# Designing a minibinder against a Stigmatella methyltransferase domain

The target is a methyltransferase domain-containing protein from Stigmatella. Its site spans a largely hydrophobic patch of strands, a neighbouring helix and several loops, one rich in proline. A 63-residue minibinder lays its first helix across the patch, with its second helix alongside. All structures and binding outcomes here are computed, not measured.

Target sequence: MDIQPGDRVLEIGCGAGIAAGLVAEKLQTGSLTAIDRSAPMVQKASARNRSSIEDGRAVFLAVPIEKMQSGAKPYDKAFAFNVSLFWGEPSRALRTLSALLKPDGRLYVFHQPPSEAKTRPIAEATRRLLEAQGYAVQETRYQPMKPATVSCVLARPAR

Starting binder: VKPRTPRDARRARRRLDELYALLNEISQVWAIVGIGDPAASRRMERLGDRAQRVKDEIERILA

Backbone model:
């Protein structure tokens, strides 16, 4: 991801807030919204990123993606790490996400499974799911990494 | 199956939580900082070594 200082960014499944901290360091006029369905995780992420919250660069919300509402401005970029976008009703999550992104916005879905053998099947399943929901998959990248290769599926939102 | 005591199940779950936390951090550093930064590359390598050890321990617990 090439985070620009002015980007409006959405993180889906923020966990302990490590990625949010790294993204916030690149932001100036932009902002990060980081969501997780787990309120304890959002509390942990908020504590880790208190300065970015106070500066107005980050907001943390204990909400599932399906319950997100359109804000005043759509997002330039959305990303997720090792979260299941296939949670029960994946079409609802992906429709909501499509409405939150700019028409020229970008979705980055990252997976690093525990086993090397699972990297490509998971990335291919992710690509197929996104295409079935009308997303245009632009690229699938692979980065060799211990203990298993990391994949990134880059897509543009459904129209 | 022999290894499934309640204590072993709790140990395996704790180690699995640790494994996924390590995997998340590795991929996040790569995606946001990149492999061109020497400090980031060393961080990803240390985390990867640790993730491999945690993975091996889980396999032993559940064997």
């Amino acid at each position: 991801m090439d985070i620009q200082p002015g980007d409006r960014v959405l993180e889906i499944g923020c966990g302990a807030g490590i990625a949010a901290g790294l993204v916030a360091e690149k932001l100036q006029t932009g902002s990060l919204t980081a969501i997780d369905r787990s309120a304890p995780m959002v509390q942990k992420a908020s504590a880790r990123n208190r300065s970015s919250i106070e500066d107005g660069r980050a907001v943390f919300l204990a909400v599932p993606i399906e319950k997100m509402q359109s804000g005043a401005k759509p997002y330039d970029k959305a990303f997720a790490f090792n979260v299941s976008l296939f949670w029960g009703e994946p079409s609802r999550a992906l429709r909501t996400l499509s409405a939150l992104l700019k028409p020229d916005g970008r979705l980055y879905v990252f997976h690093q499974p525990p086993s090397e053998a699972k990297t490509r099947p998971i990335a291919e399943a992710t690509r197929r799911l996104l295409e079935a929901q009308g997303y245009a998959v632009q690229e699938t990248r692979y980065q060799p990494m211990k203990p298993a290769t990391v994949s990134c599926v880059l897509a543009r939102p459904a129209r | 199956v022999k290894p499934r005591t309640p204590r072993d199940a709790r140990r395996a779950r704790r180690r699995l939580d640790e494994l996924y936390a390590l995997l998340n951090e590795i991929s996040q550093v790569w995606a946001i900082v990149g492999i061109g930064d020497p400090a980031a590359s060393r961080r990803m390598e240390r985390l990867g070594d640790r993730a491999q050890r945690v993975k091996d321990e889980i396999e032993r617990i559940l064997a």

The starting binder is the first working design. Substituted residues always belong to the binder, and the partners they contact belong to the target.

## 1. Positions 26, 30, 32 and 52

This variant combines Ile26 to Tyr, Trp30 to Lys, Ile32 to Gln and Gln52 to Trp. Ile26 rests on Gln112 and Met145, while Trp30 covers Phe110, Met145, Val150 and Cys152 and hydrogen-bonds to Gln143. Ile32 lies against Met1 and the target helix, and Gln52 grazes Pro147.

With these substitutions, the binder is predicted to hold far less firmly. No reliable pose emerges. Placing polar side chains on hydrophobic surfaces is a plausible cause.

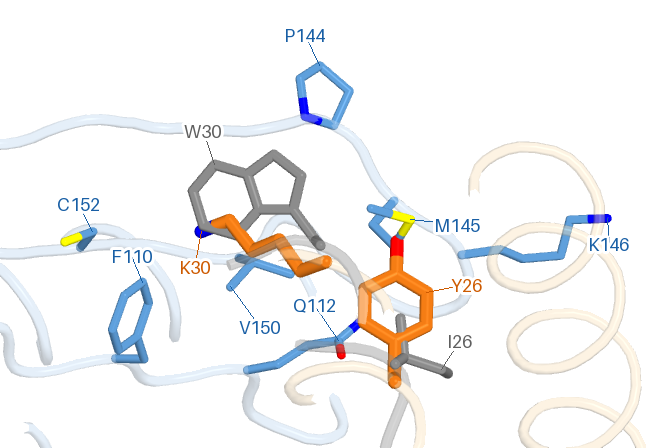
Trp30 to Lys and Ile26 to Tyr, overlaid on the earlier pose near target Phe110, Gln112 and Met145, with old side chains gray, new ones orange and target residues blue. Only one of the repeated predictions is pictured each time, with dashes for its possible hydrogen bonds; some don't hold up in repeat predictions, and the text doesn't count them.

## 2. Positions 20 and 28

The substitutions are Tyr20 to Asp and Gln28 to Met. Tyr20 leans on Pro114, and Gln28 on Ala19 and Phe81.

Owing to this pair, the modelled complex weakens sharply, and its arrangement is uncertain. Aspartate may be a poor substitute for a ring beside proline.

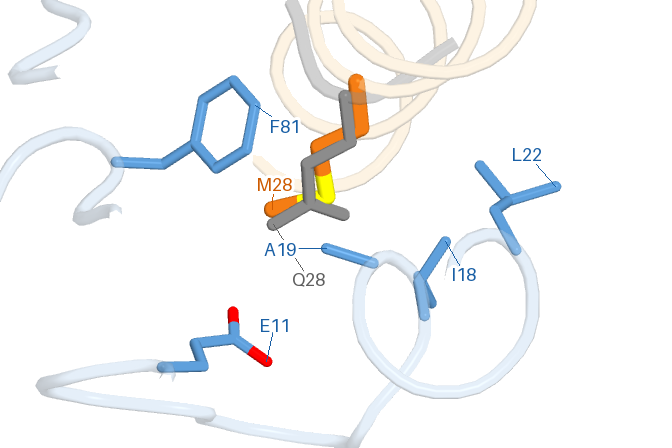
Gln28 to Met near target Ala19, Leu22 and Phe81.

## 3. Positions 28 and 33

Gln28 to Glu alters the contact with Ala19 and Phe81, and Val33 to Gly removes a side chain touching Leu22.

The variant's predicted affinity falls steeply, with no dependable pose. Either a charge beside nonpolar residues or a helix-loosening glycine could be responsible.

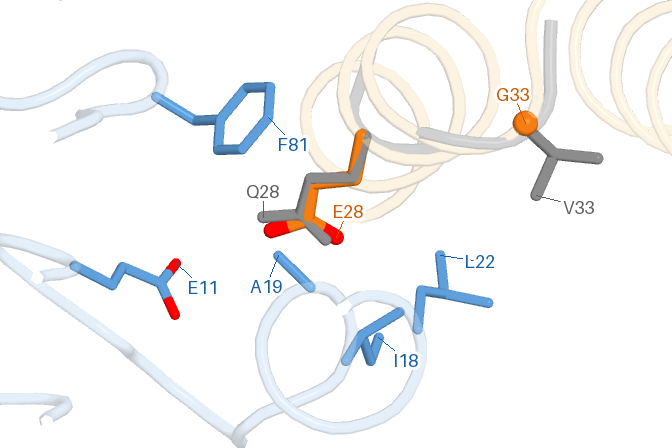
Gln28 to Glu and Val33 to Gly near target Ala19, Leu22 and Phe81.

## 4. Positions 24, 31, 44 and 49

This variant makes Asn24 to Trp, Ala31 to Phe, Met44 to Ala and Asp49 to Asn. Asn24 hydrogen-bonds to Asn82. Ala31 sits against Phe81 and Phe110, its backbone bonded to that of Met1. Met44 touches Met145, and Asp49 forms a salt bridge with Lys146.

Computed affinity sinks far below the working design's, and docking is unresolved. Crowding at 31 and loss of the charge pair are both possible explanations.

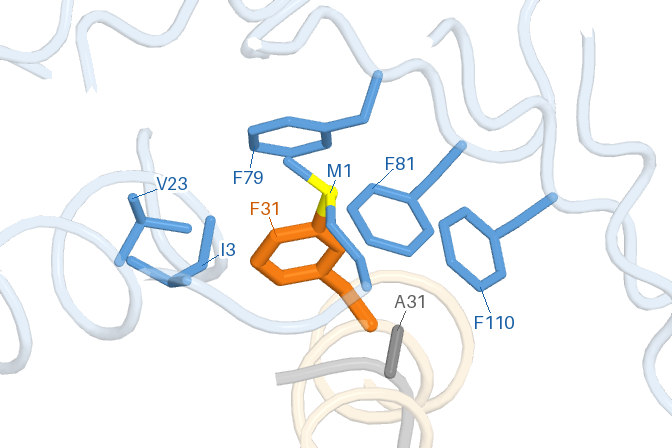
Ala31 to Phe near target Met1, Phe81 and Phe110.

## 5. Positions 20 and 51

Tyr20 to Phe and Ala51 to Met change residues resting on Pro114 and Pro147, respectively.

When both are present, the predicted hold loosens greatly. No trustworthy pose shows whether the missing hydroxyl or the added bulk matters more.

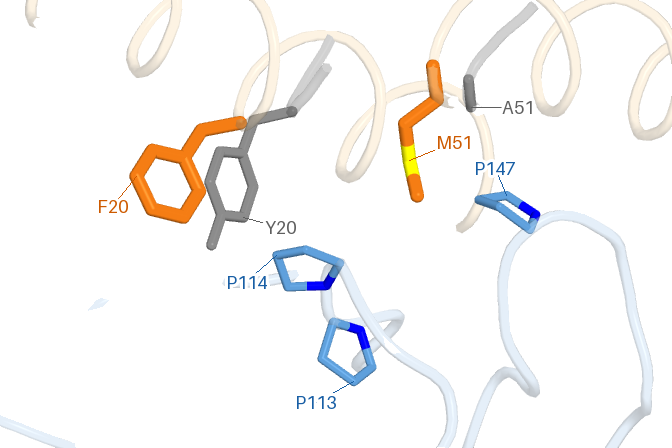
Ala51 to Met and Tyr20 to Phe near target Pro113, Pro114 and Pro147.

## 6. Positions 26 and 32

Ile26 to Leu reshapes the contact with Gln112 and Met145. Ile32 to Phe enlarges the residue facing Met1, Ala19, Leu22, Val23 and Lys26.

With this pair, the binder is expected to grip much less firmly, and it finds no convincing placement. Both replacements are hydrophobic, which suggests that shape also matters.

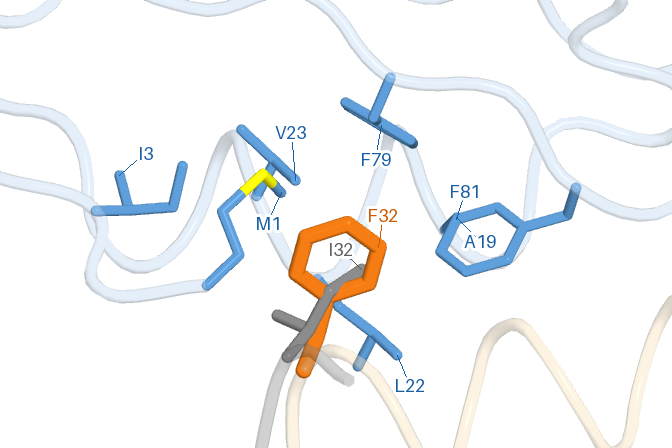
Ile32 to Phe near target Ala19, Leu22, Val23 and Phe81.

## 7. Positions 23 and 29

The substitutions are Leu23 to Phe and Val29 to Ala. Leu23 nestles against Gln112, Pro113, Pro114 and Pro147, while Val29 only brushes Leu22.

Together they weaken the modelled complex severely, leaving its geometry in doubt. A rigid ring may not fit between the proline-bearing loops.

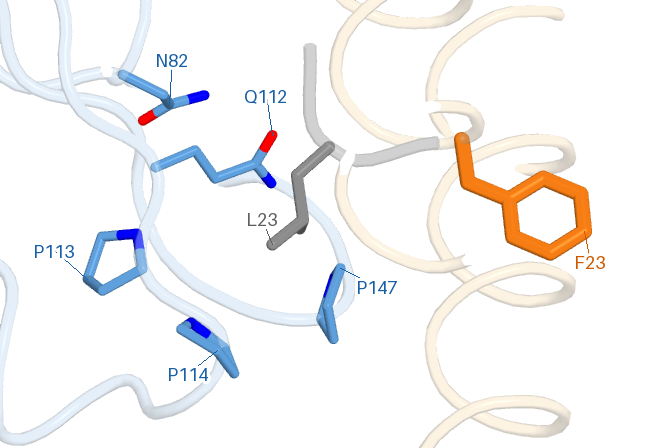
Leu23 to Phe, overlaid on the earlier pose near target Gln112, Pro113, Pro114 and Pro147.

## 8. Positions 26 and 49

Ile26 to Met replaces the residue on Gln112 and Met145, and Asp49 to Val replaces the salt-bridge partner of Lys146.

Predicted affinity decreases greatly, without a reliable pose. Valine cannot pair with lysine's charge, though the methionine may also contribute.

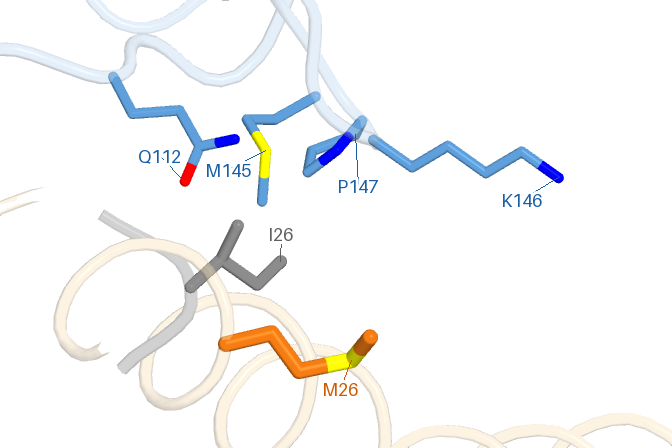
Ile26 to Met near target Gln112, Met145 and Pro147.

## 9. Positions 20 and 27

Tyr20 to Asp, at the Pro114 contact, now accompanies Ser27 to Ala. Ser27 lies against Phe81 and Val150.

Computed affinity drops well below the working design's, and the placement is uncertain. Both variants carrying Asp20 fare badly, but neither isolates it.

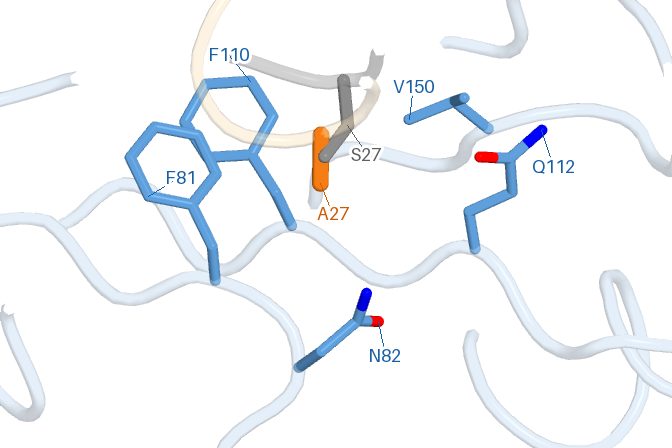
Ser27 to Ala near target Phe81, Asn82, Gln112 and Val150.

## 10. Positions 23, 26, 27 and 29

This variant combines Leu23 to Ile, Ile26 to Val, Ser27 to Thr and Val29 to Ile. Leu23 and Ile26 share Gln112 and reach the nearby prolines and Met145, respectively. Ser27 touches Phe81 and Val150, and Val29 grazes Leu22.

Given these substitutions, the predicted hold loosens. Thr27 adds Phe110 and a hydrogen bond to Gln112, but Ile23 loses Pro113, Val26 loses Gln112, and Ile29 gains nothing. Binder Trp30 also gives up its bond to Gln143, and binder Glu25 and Met44 lose their packing. The thinner packing may outweigh threonine's gains.

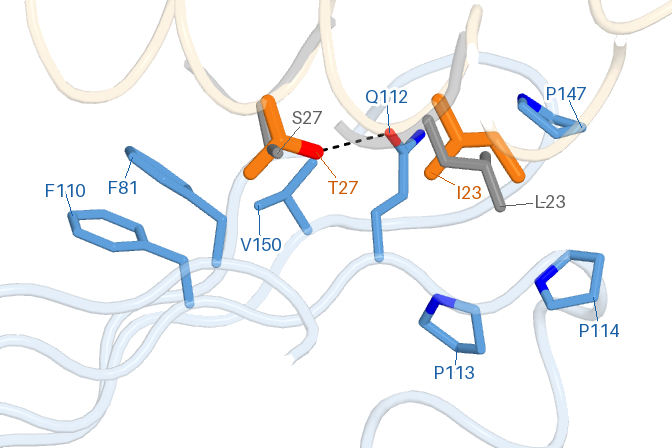
Leu23 to Ile and Ser27 to Thr near target Phe81, Phe110, Gln112 and Pro114.

## 11. Positions 19, 26, 27 and 51

The substitutions are Leu19 to Met, Ile26 to Leu, Ser27 to His and Ala51 to Gly. The old residues touch, in order, Pro114, the Gln112 and Met145 pair, the Phe81 and Val150 pair, and Pro147.

The binder is predicted to hold far less firmly, with no credible pose. Histidine may be too large for the space serine occupies.

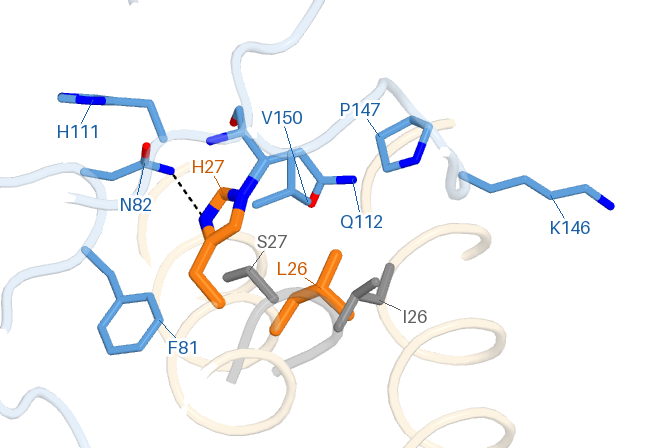
Ser27 to His and Ile26 to Leu near target Phe81, Gln112 and Val150.

## 12. Positions 23, 27, 35 and 44

This variant makes Leu23 to Gln, Ser27 to Thr, Ile35 to Leu and Met44 to Ile. Leu23 meets Gln112 and the prolines, Ser27 meets Phe81 and Val150, Ile35 skims Gln143, and Met44 touches Met145.

Owing to these changes, the modelled complex strengthens, and the variant becomes the working design. Gln23 hydrogen-bonds to the Gln112 side chain and the backbones of Gln112 and Pro113, while retaining Pro147. Thr27 adds Phe110, Leu35 settles onto Gln143, and Ile44 keeps Met145. Binder Tyr20 trades Pro114 for a bond to the Asn82 backbone, while binder Trp30 loses its Gln143 bond.

Glutamine plausibly satisfies polar loop atoms that leucine could only cover. No substitution is isolated, however, and Thr27 also appears in the weaker variant 10.

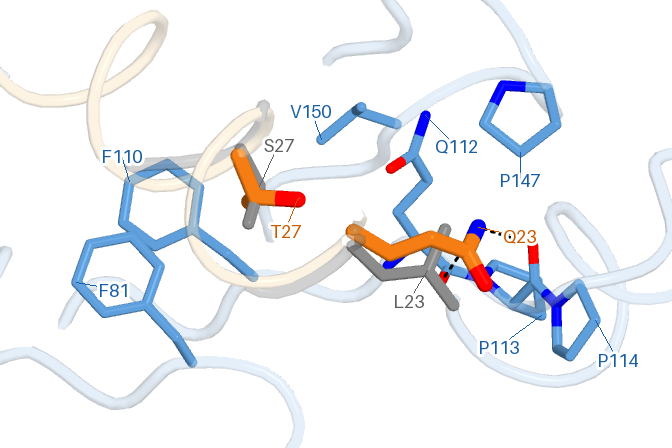
Leu23 to Gln and Ser27 to Thr near target Phe110, Gln112, Pro113 and Pro147.

## 13. Positions 1 and 31

Val1 to Pro changes a residue with no steady contact, and Ala31 to Gly removes a methyl group facing Phe81 and Phe110.

Predicted affinity increases, and both substitutions are carried forward. Gly31 regains the backbone hydrogen bond to Met1 seen in the starting design, and binder Thr27 bonds to Asn82. Glycine may let the helix sit closer. Binder Pro1 still has no steady partner, though an indirect effect is possible.

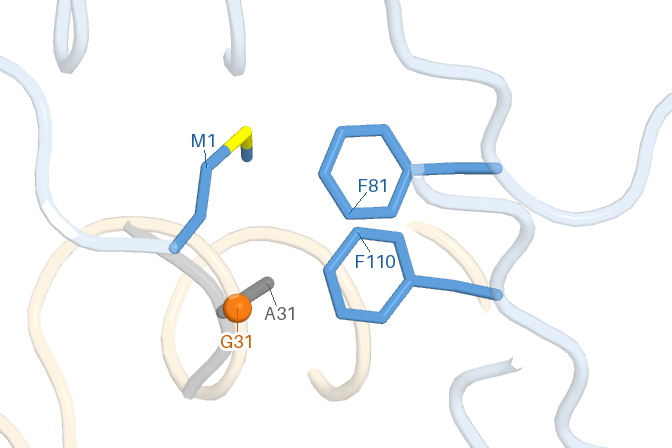
Ala31 to Gly near target Met1, Phe81 and Phe110.

## 14. Positions 26 and 48

The substitutions are Ile26 to Gly and Gly48 to Ala. Ile26 now rests on Met145, and Gly48 barely reaches Lys146.

Computed affinity falls below the working design's. Ala48 gains packing against Lys146, but Gly26 scarcely meets Met145. Although binder Trp30 recovers its Gln143 bond, the Gln23 bond to the Gln112 side chain and the Thr27 bond to Asn82 disappear. Isoleucine may help seat this stretch of helix.

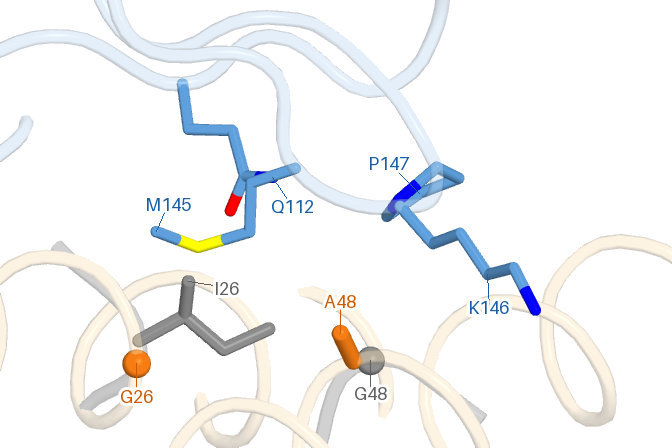
Ile26 to Gly and Gly48 to Ala near target Met145, Lys146 and Pro147.

## 15. Positions 35 and 55

Leu35 to Ile reverts the residue on Gln143, and Lys55 to Arg replaces one bonded to the Pro114 backbone.

With both present, the predicted hold stays about level, and neither is retained. Arg55 bonds to the backbones of both Pro114 and Pro147, while Ile35 only skims Gln143. The effects may cancel, or both may be small.

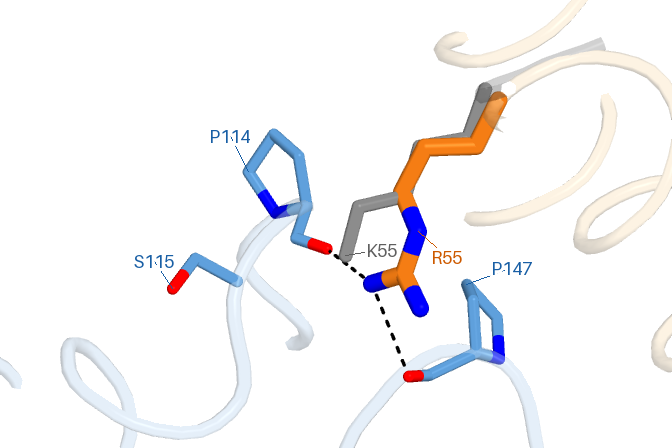
Lys55 to Arg near target Pro114, Ser115 and Pro147.

## 16. Positions 24 and 52

The substitutions are Asn24 to Tyr and Gln52 to Ile. Asn24 hydrogen-bonds to Asn82, and Gln52 brushes Pro147.

The binder is expected to hold less firmly. Tyr24 reaches Phe81 and the Gly13 backbone, and Ile52 lies against Lys146 and Pro147. However, Asn82 loses its bonds from binder positions 24 and 27, which may matter more than the added packing.

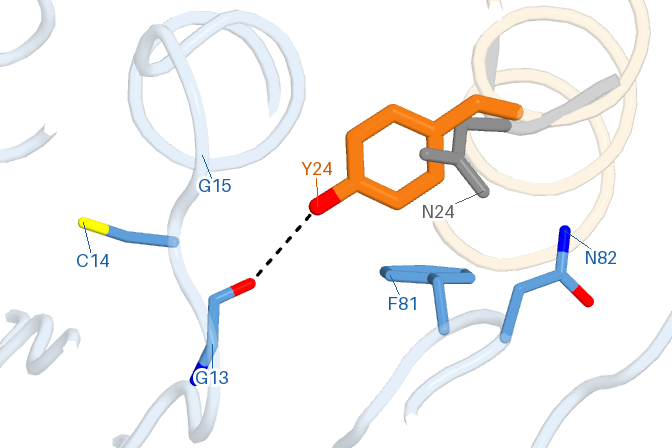
Asn24 to Tyr near target Gly13, Phe81 and Asn82.

## 17. Positions 30 and 31

Trp30 to Gln replaces the ring spanning Phe110, Gln143, Met145, Val150 and Cys152. Gly31 to Ile adds bulk where the backbone bonds to Met1.

Owing to this pair, the modelled complex weakens greatly. The pose shifts: Gln30 keeps only Met145, while Ile31 takes over Phe110 and Val150 and also touches Met145. Binder Gln23 loses its Gln112 bonds, and Tyr20 its Asn82 bond. Isoleucine appears to fill the vacated space at the expense of the polar network.

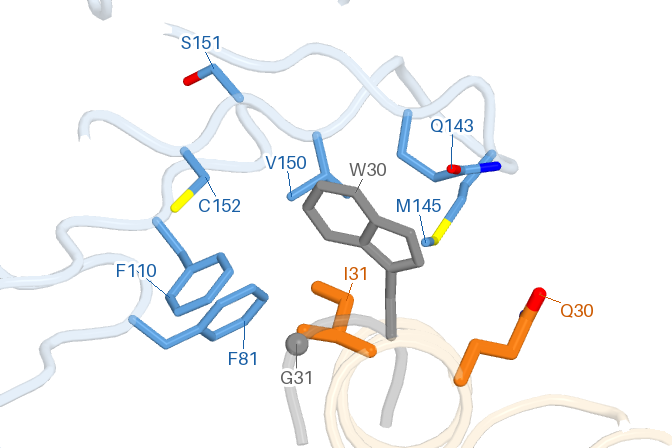
Trp30 to Gln and Gly31 to Ile near target Phe110, Met145, Val150 and Cys152.

## The resulting design

Variant 13 is the best overall, with a confidently modelled interface and far stronger predicted binding than the start. It carries Val1 to Pro, Leu23 to Gln, Ser27 to Thr, Ala31 to Gly, Ile35 to Leu and Met44 to Ile.

Final binder: PKPRTPRDARRARRRLDELYALQNEITQVWGIVGLGDPAASRRIERLGDRAQRVKDEIERILA

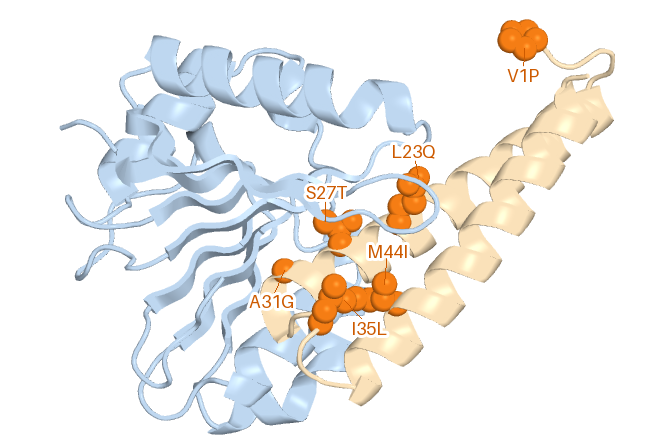
The final complex, with the target pale blue, the binder pale orange and side chains that differ from the start as orange spheres.

## What the target wants

The predictions favor a hydrophobic core flanked by hydrogen bonds. Binder Trp30 covers the strands, Ile32 meets the target helix, and Ile26 rests on Met145. Position 31 suits a minimal residue, preferably glycine, and position 27 a small hydroxyl-bearing one such as threonine. Gln23 supplies an amide for target Gln112 and Pro113, while Tyr20, Asn24 and Thr27 engage Asn82. On the second helix, Asp49 pairs with Lys146, and lysine or arginine at 55 reaches the loop backbone.

The predictions argue against bulk at 24, 27 or 31, polar replacements at 30 or 32, swapping Tyr20, Ile26 or Gln28, and losing the charge at 49. Because every variant changes several residues, these preferences remain inferences about individual positions.